The target is acylphosphatase: MISKRVIASGDVQGVYYRDTCRSTAVRHGVRGWVRNLPDGSVEALFEGEPEAVERLVEWAHEGSPAAFVDDVQIFEQEPGGLEGFEVRPTPTPRR

The starting antibody Fv, with VH and VL each numbered sequentially: VH: EVQLVQSGAEVKKPGASVKVSCKASGYLLELDYIHWVRQAPGQGLEWIGGISPKRGRKKYRQKFQGRVTMTADTSTSTVYMELSSLRSEDTAVYYCARSKIIILGGIPVEIIDVWGQGTLVTVSS VL: DVQVTQSPSSLSASVGDRVTITCRSSQSVGLFTVYKPLSWYLHKPGKAPQLLIYEASNRFSGVPDRFSGSGSGTDFTLTISSLQPEDFATYYCMQVRRQIYTFGQGTKVEIK

This is the structural model for those sequences.
Amino acid sequence: MISKRVIASGDVQGVYYRDTCRSTAVRHGVRGWVRNLPDGSVEALFEGEPEAVERLVEWAHEGSPAAFVDDVQIFEQEPGGLEGFEVRPTPTPRR
Amino acid sequence: EVQLVQSGAEVKKPGASVKVSCKASGYLLELDYIHWVRQAPGQGLEWIGGISPKRGRKKYRQKFQGRVTMTADTSTSTVYMELSSLRSEDTAVYYCARSKIIILGGIPVEIIDVWGQGTLVTVSS
Amino acid sequence: DVQVTQSPSSLSASVGDRVTITCRSSQSVGLFTVYKPLSWYLHKPGKAPQLLIYEASNRFSGVPDRFSGSGSGTDFTLTISSLQPEDFATYYCMQVRRQIYTFGQGTKVEIK
Repeated sequence: MISKRVIASGDVQGVYYRDTCRSTAVRHGVRGWVRNLPDGSVEALFEGEPEAVERLVEWAHEGSPAAFVDDVQIFEQEPGGLEGFEVRPTPTPRR
Repeated sequence: EVQLVQSGAEVKKPGASVKVSCKASGYLLELDYIHWVRQAPGQGLEWIGGISPKRGRKKYRQKFQGRVTMTADTSTSTVYMELSSLRSEDTAVYYCARSKIIILGGIPVEIIDVWGQGTLVTVSS
Repeated sequence: DVQVTQSPSSLSASVGDRVTITCRSSQSVGLFTVYKPLSWYLHKPGKAPQLLIYEASNRFSGVPDRFSGSGSGTDFTLTISSLQPEDFATYYCMQVRRQIYTFGQGTKVEIK
């Protein structure tokens, strides 16, 4: 069980990136979430078996059919024991 | 009805450049992605690169990086491919083709459904 | 770099024959998603290529039902169930990864 957080940048919003991310994660038993960020990027958290998580990280560089992924930042972290995989709302900046 | 009409045949010397045009009729170019594909004599189809004028995106196959430039003029619904430092092995028929996203069972997929007639570029001394 | 290999490179067949062409990608097509960005094209000399099959198995509009596609992962197949005189052509598969499009080397189908 490992946990990785990714931030994908490029033309990644409005192109079914989050829907594809969720369906791909579910297909491989990966838990976590995905969301749009206000700056136009997409953030996701993947938790699961190492090989399955690496598949999702590899997919994140591809994205959905209409996406143009410029870069994927990867952050390792401790598993949080998440259940399922959800699409989350875009966070609201605090000031 | 969508059509892609390409510029006419070109004869060039090694070291020169060629610029092939691809004009869309019956639809607005800024809505789609345009690919360039070539076929040298006796060879298969080879993807060169593509451009999305609406999204400001371009992608080239690595072997053409540095020699190919794709541009668009949305006011005339025309895309251009320029290939520089021509060699004899660049002799080929050059095709433009458009792709679009369609929905298949609720899933967005890409198809390349419309092709230009092709432009013969001959590079000879 | 993804490599795409078709088999056979050429074949000769008679009208009415069942023809099978294979396409192998060096990497998994669709990258573990539900997508199968593998398509098949027909190309005749002096003509532009024509789309036959998209998403591995879906016939494009107007394509006769004797053409079918199948496969997943790295291995894909185009089948012509009963070859017709107009099916004399070169056939190409194509796959997409990270916005790079790669054609197979082609399969020339000659009719006796």

All structures and binding effects described here are computed predictions, and none has been measured.

## Variant 1: VH Arg55

The binder is altered by mutating VH arginine 55 to asparagine, and its predicted grip stays about as it was. The arginine packs against target Asp11, forms a salt bridge with it and hydrogen-bonds to the backbone of target Ala66. Asparagine offers just a hydrogen bond to Asp11, which apparently suffices. The starting design remains our template, the best so far.

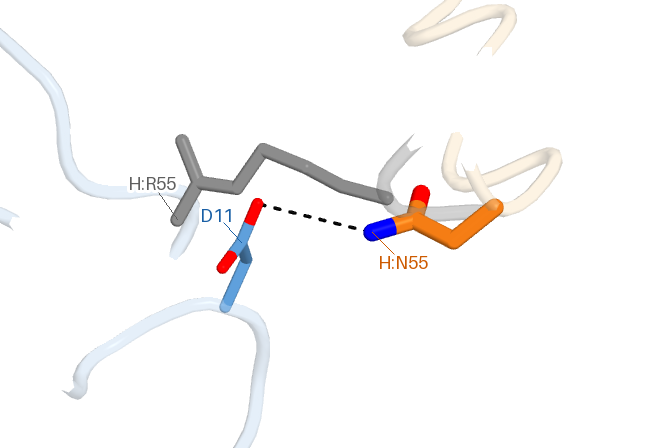
VH arginine 55 to asparagine beside target Asp11, with the old binder laid onto the new pose, the old side chain gray, the new one orange and the target blue. Here and below, any dashes link polar atoms that lie close in one sampled model; the description keeps to bonds found in a majority of the models.

## Variant 2: VL Thr33

The VL threonine 33 to serine variant will presumably bind on par with the template. Threonine rests against target Thr24 and Trp59, whereas serine, a methyl group smaller, only grazes them. That packing seems to be worth little here, and the template stays as it is.

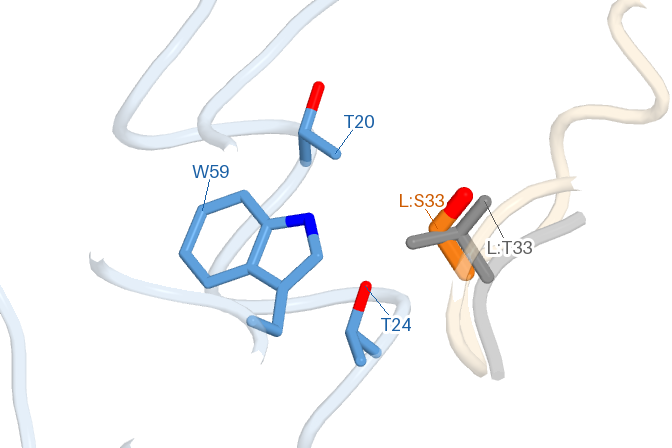
VL threonine 33 to serine, with target Thr20, Thr24 and Trp59.

## Variant 3: VL Arg98

VL arginine 98 to aspartate is predicted to be affinity-reducing. Arginine lies against target His61 and Glu62 and makes a backbone hydrogen bond to the latter. Aspartate gives these up and brings its negative charge close to Glu62, so repulsion is a likely cause. The template keeps arginine.

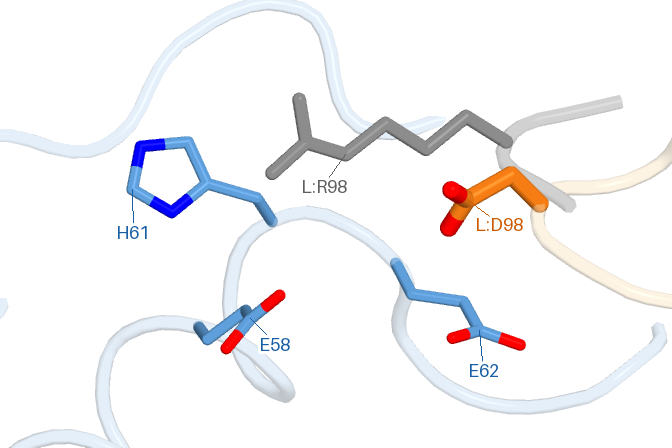
VL arginine 98 to aspartate, with target Glu58, His61 and Glu62.

## Variant 4: VL Thr33 and Gln99

With VL threonine 33 to glutamate and VL glutamine 99 to phenylalanine, we'd expect weaker binding than the template's. Glutamate trades packing on target Thr24 and Trp59 for a salt bridge with Arg27. Phenylalanine spreads over target Pro65 through Phe68 but cannot make glutamine's hydrogen bond to the Ala67 backbone. Either mutation could be responsible, and neither is kept.

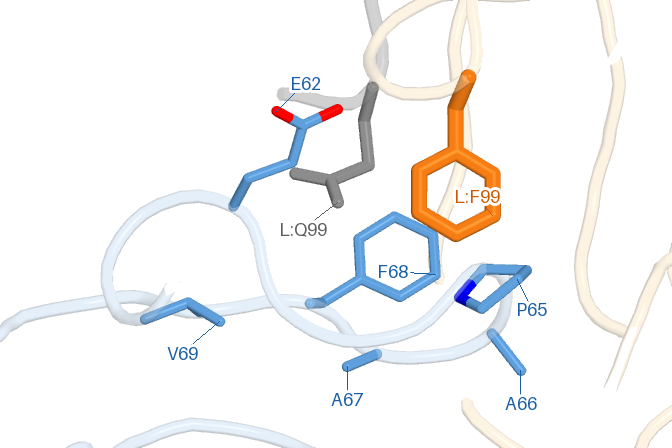
VL glutamine 99 to phenylalanine, with target Glu62 and Pro65 through Val69.

## Variant 5: VL Tyr35

VL tyrosine 35 to histidine is expected to leave the complex about as stable as before. Tyrosine hydrogen-bonds to target Thr20 and leans on both Thr20 and Pro65, while the smaller ring retains only Pro65. The Thr20 contact looks dispensable in this template, which is unchanged.

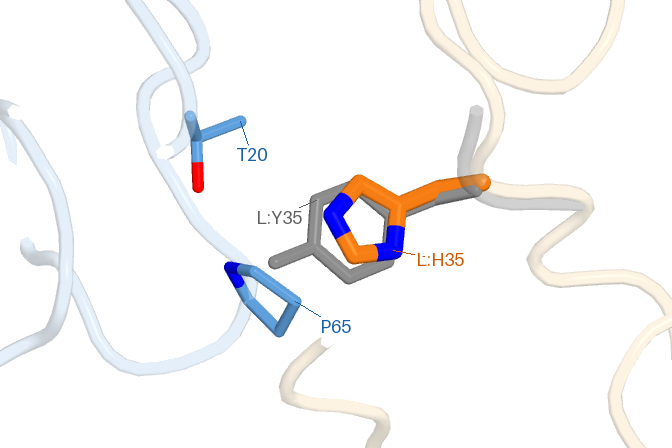
VL tyrosine 35 to histidine, with target Thr20 and Pro65.

## Variant 6: VL Tyr35 and Arg98

There is reason to expect that VL tyrosine 35 to serine, together with VL arginine 98 to glycine, makes binding neither stronger nor weaker. Serine has no lasting contact with the target, and glycine merely brushes target Glu62. New contacts elsewhere, including a backbone hydrogen bond from VL Gly30 to target Arg27, may compensate. Neither mutation is carried forward.

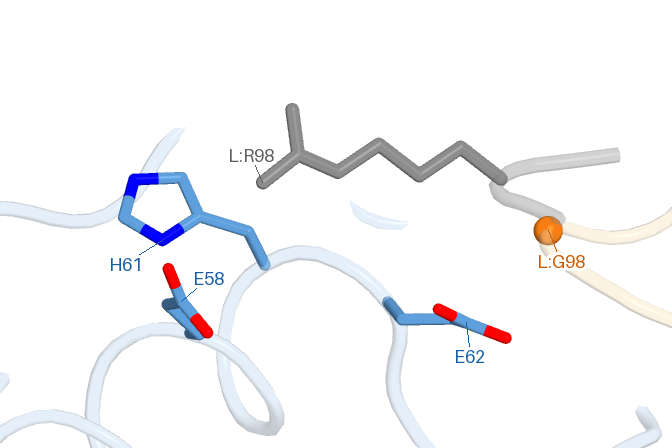
VL arginine 98 to glycine, with target Glu58, His61 and Glu62.

## Variant 7: VL Arg98

Changing VL arginine 98 to serine keeps the modelled grip much as it was. Serine loses the packing on target His61 and Glu62, but preserves the backbone hydrogen bond to Glu62 and adds one from its hydroxyl. Since a small residue is tolerated, aspartate's trouble was probably its charge. The template stands.

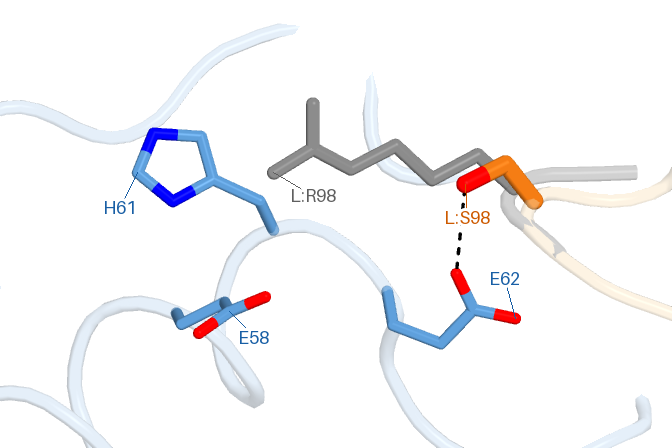
VL arginine 98 to serine, with target Glu58, His61 and Glu62.

## Variant 8: VH Tyr33

The VH tyrosine 33 to phenylalanine variant will presumably bind about as well as the template. Either ring sits against target Phe68, which suggests that the hydroxyl adds little to this aromatic contact. This variant does not replace the template.

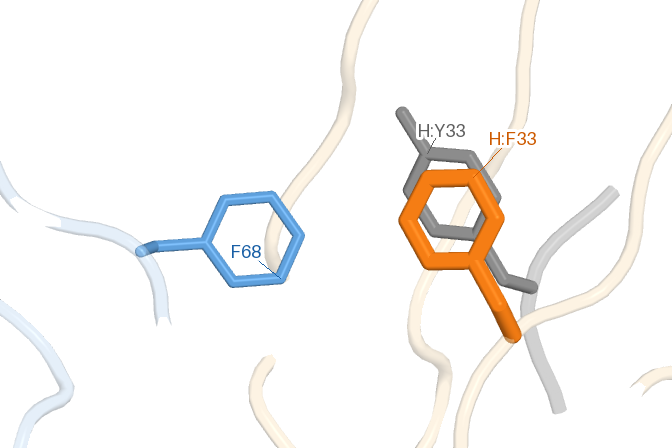
VH tyrosine 33 to phenylalanine, with target Phe68.

## Variant 9: VH Ile103

VH isoleucine 103 to phenylalanine is computed to be affinity-enhancing. In CDR-H3, isoleucine hardly reaches target Tyr16, whereas phenylalanine packs against it, plausibly because a ring offers more reach and a broader face. The light chain shifts too: VL Thr33 gains hydrogen bonds to target Arg27 and Trp59, and VL Tyr35 loses its bond to target Thr20. This variant becomes the template.

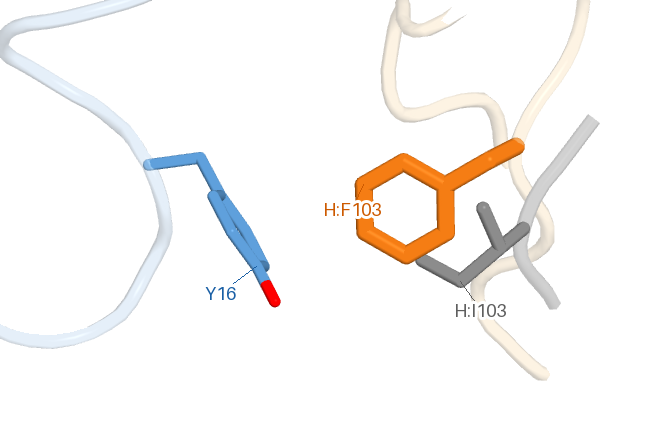
VH isoleucine 103 to phenylalanine, with target Tyr16.

## Variant 10: VL Phe32

For VL phenylalanine 32 to leucine, we'd expect binding to be weaker than the new template's. Leucine keeps the packing on target Arg55 and adds contact with His28 and backbone hydrogen bonds to Arg27 and His28, so its own contacts don't explain the decline. The cost may lie next door, where VL Thr33 loses its recently gained hydrogen bonds. Leucine is not kept.

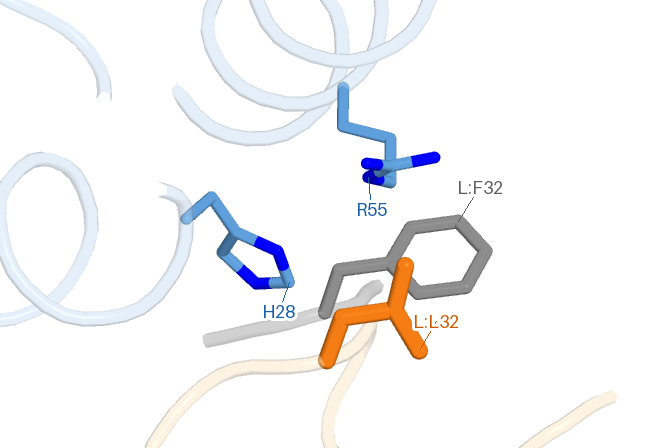
VL phenylalanine 32 to leucine, with target His28 and Arg55.

## Variant 11: VH Tyr33 and VL Phe32

Together, VH tyrosine 33 to phenylalanine and VL phenylalanine 32 to histidine are expected to strengthen the complex. The VH ring still meets target Phe68. Histidine holds on to target Arg55, adding packing on Glu58 and a backbone hydrogen bond to His28, and a polar ring may suit these charged surroundings. The VH mutation was neutral on the earlier template, but histidine is never tested alone, so the credit belongs to the pair. Both enter the template.

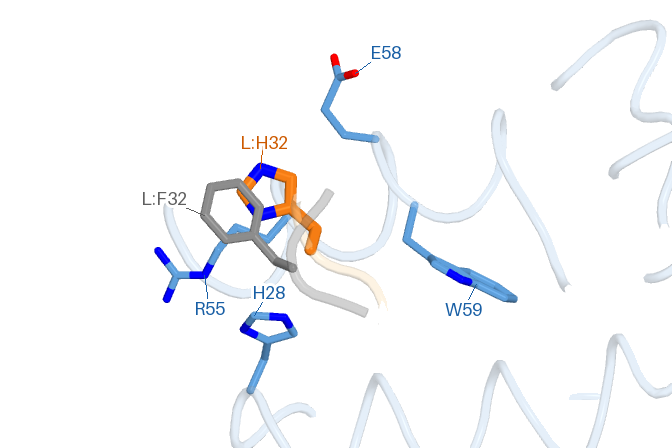
VL phenylalanine 32 to histidine, with target His28, Arg55, Glu58 and Trp59.

## Variant 12: VH Leu29

There is reason to expect that VH leucine 29 to phenylalanine makes little difference to binding. Neither residue at this CDR-H1 position stays in touch with the target, which probably accounts for the indifference. The template retains leucine.

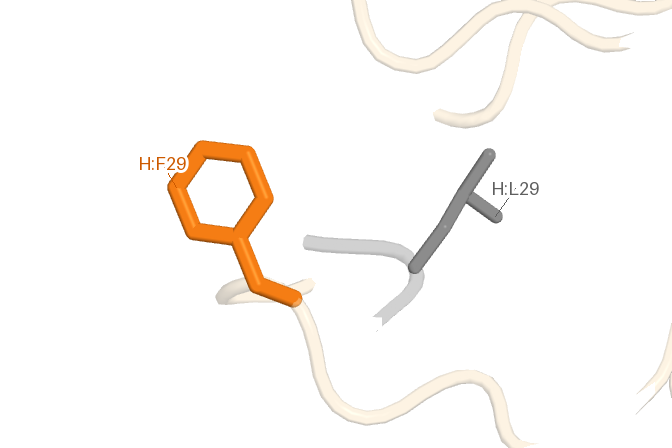
VH leucine 29 to phenylalanine, with the old binder laid onto the new pose and no target residue near enough to draw.

## Variant 13: VH Val109

Mutating VH valine 109 to isoleucine loosens the predicted grip. Valine, in CDR-H3, just skims target Pro65, and isoleucine makes no stable contact despite its size. Meanwhile VL Tyr35 comes away from target Ser64, and VL His32 loses its bond to target His28. The extra bulk may disturb the neighbouring loops, and valine stays.

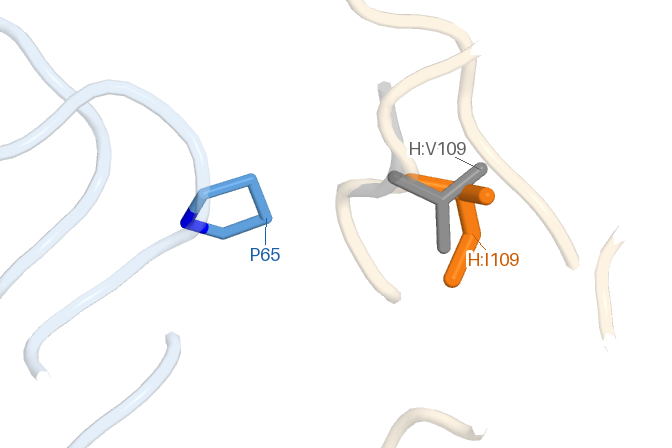
VH valine 109 to isoleucine, with target Pro65.

## Variant 14: VH Arg55 and VL Val34

The variant combining VH arginine 55 to lysine with VL valine 34 to isoleucine will presumably bind far more weakly than the template. Lysine touches target Asp11 but lacks the salt bridge. Valine nestles against target Ser23, Thr24 and Arg27, while isoleucine meets only Arg27, and the adjacent VL Tyr35 loses a hydrogen bond to the target's Gly63 backbone. Asparagine shed the Asp11 salt bridge harmlessly earlier, so I suspect a poor fit in CDR-L1, though the effects cannot be separated. Both are dropped.

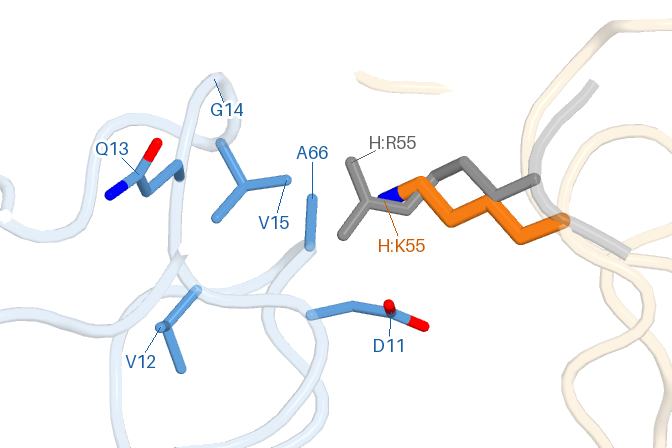
VH arginine 55 to lysine, with target Asp11 through Val15 and Ala66.

## Variant 15: VL Tyr35

VL tyrosine 35 to methionine is modelled as affinity-reducing. In this template, tyrosine lies against target Thr20, Ser64 and Pro65 and hydrogen-bonds to the Gly63 backbone. Methionine retains Thr20 and Pro65 but loses the rest, which likely explains the decline. Tyrosine stays.

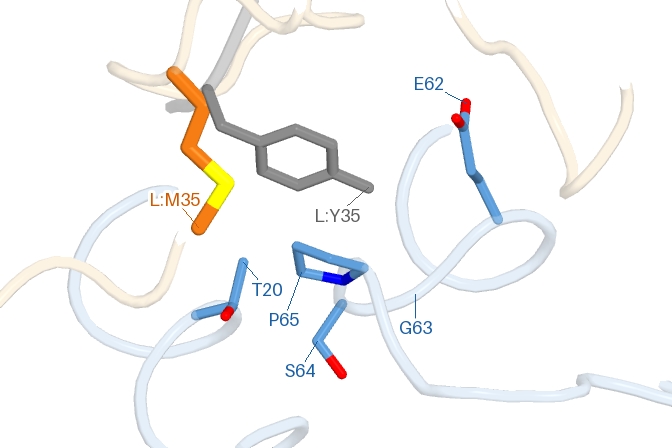
VL tyrosine 35 to methionine, with target Thr20 and Glu62 through Pro65.

## Variant 16: VL Tyr35 again

For VL tyrosine 35 to phenylalanine, we'd expect much weaker binding than the template's. Removing just the hydroxyl costs the bond to target Gly63 and the packing on Ser64, and VH Ile101 also parts from target Tyr16 and Ala66. Histidine and serine were tolerated in the starting design, which lacked the Gly63 bond, so the hydroxyl's value seems to depend on the template. The mutation is set aside.

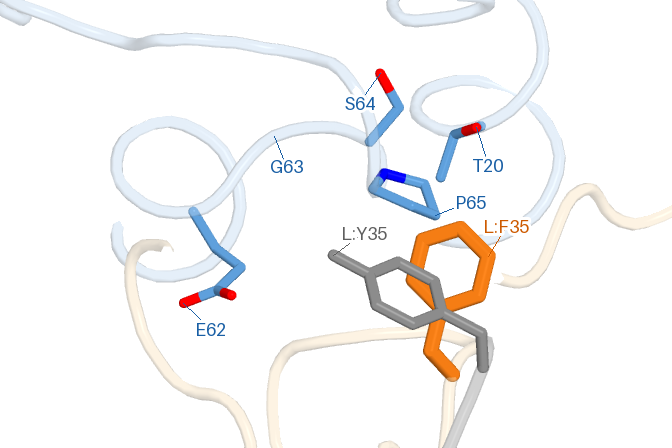
VL tyrosine 35 to phenylalanine, with target Thr20 and Glu62 through Pro65.

## Variant 17: VH Val109

VH valine 109 to phenylalanine is expected to weaken the complex. The ring finds no firm contact to replace valine's light touch on target Pro65, and VL Tyr35 swaps its bond to target Gly63 for one to Thr20. As with isoleucine, added bulk appears to act indirectly. The template keeps valine.

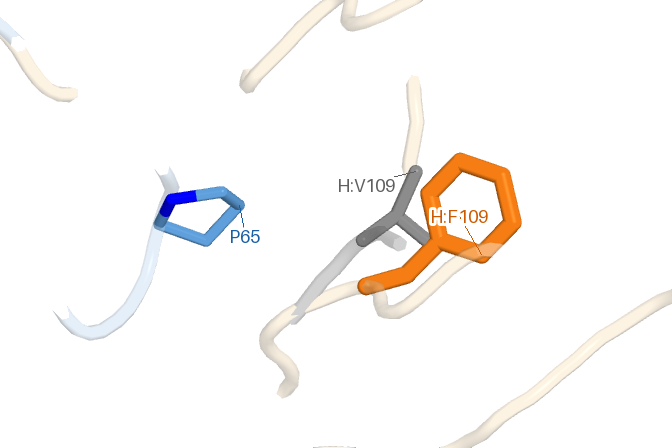
VH valine 109 to phenylalanine, with target Pro65.

## Variant 18: VH Glu110

There is reason to expect that VH glutamate 110 to serine makes binding stronger. Both residues only graze target Pro65, so direct contacts don't explain the gain. Elsewhere, VH Lys59 settles onto target Phe68, while VH Arg55 and Arg57 lose packing on target Asp11. Removing a charge from the edge of the interface might make it easier to shed water on binding. Serine is kept.

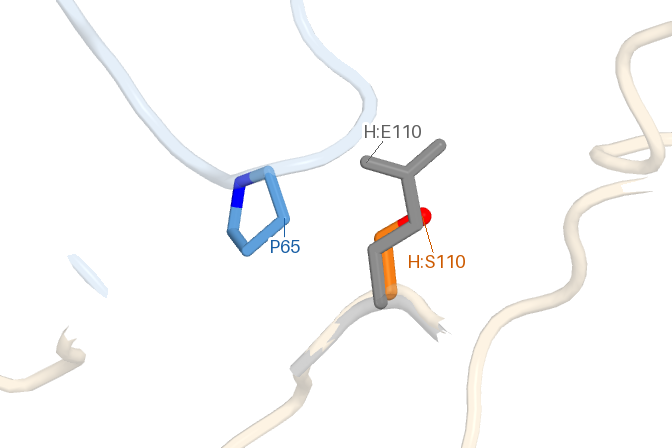
VH glutamate 110 to serine, with target Pro65.

## The resulting design and the target's preferences

The best design is variant 18, which carries VH Phe33, Phe103 and Ser110 with VL His32. It is predicted to bind far better than the start, and its interface is modelled with confidence.

Its sequence: VH: EVQLVQSGAEVKKPGASVKVSCKASGYLLELDFIHWVRQAPGQGLEWIGGISPKRGRKKYRQKFQGRVTMTADTSTSTVYMELSSLRSEDTAVYYCARSKIIFLGGIPVSIIDVWGQGTLVTVSS VL: DVQVTQSPSSLSASVGDRVTITCRSSQSVGLHTVYKPLSWYLHKPGKAPQLLIYEASNRFSGVPDRFSGSGSGTDFTLTISSLQPEDFATYYCMQVRRQIYTFGQGTKVEIK

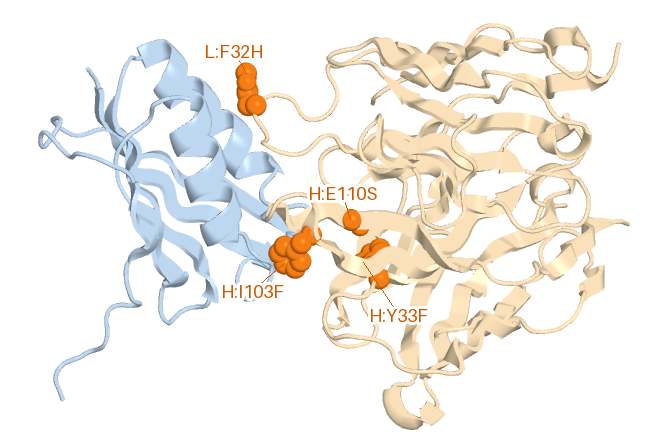
The whole final complex, with the target pale blue, the binder pale orange and the side chains that differ from the start as orange spheres.

On the VH side, the predictions favor nonpolar packing against the target's aromatic residues. Target Tyr16 takes a phenylalanine at VH 103, supported by VH Leu31, Ile101 and Pro108, while target Phe68 meets a ring at VH 33 that needs no hydroxyl. VH Arg55 and Arg57 pair with target Asp11 and Asp70, although asparagine can serve at VH 55 in the starting design. Serine is preferred to glutamate at VH 110.

On the VL side, they favor Val34 against the target helix bearing Thr24, and Tyr35 with its hydroxyl on the target's Gly63 backbone. Histidine suits VL 32, at least alongside VH Phe33. VL Gln99 supplies hydrogen bonds to the target backbone, and VL Arg97 and Arg98 face the acidic patch of target Glu58 and Glu62, with a small neutral residue also tolerated at VL 98.

The predictions argue against a negative charge at VL 98, leucine at VL 32, side chains larger than valine at VH 109, and the pairings of VH Lys55 with VL Ile34 and of VL Glu33 with VL Phe99. Once VL Tyr35 bonds to target Gly63, they strongly favor keeping its hydroxyl.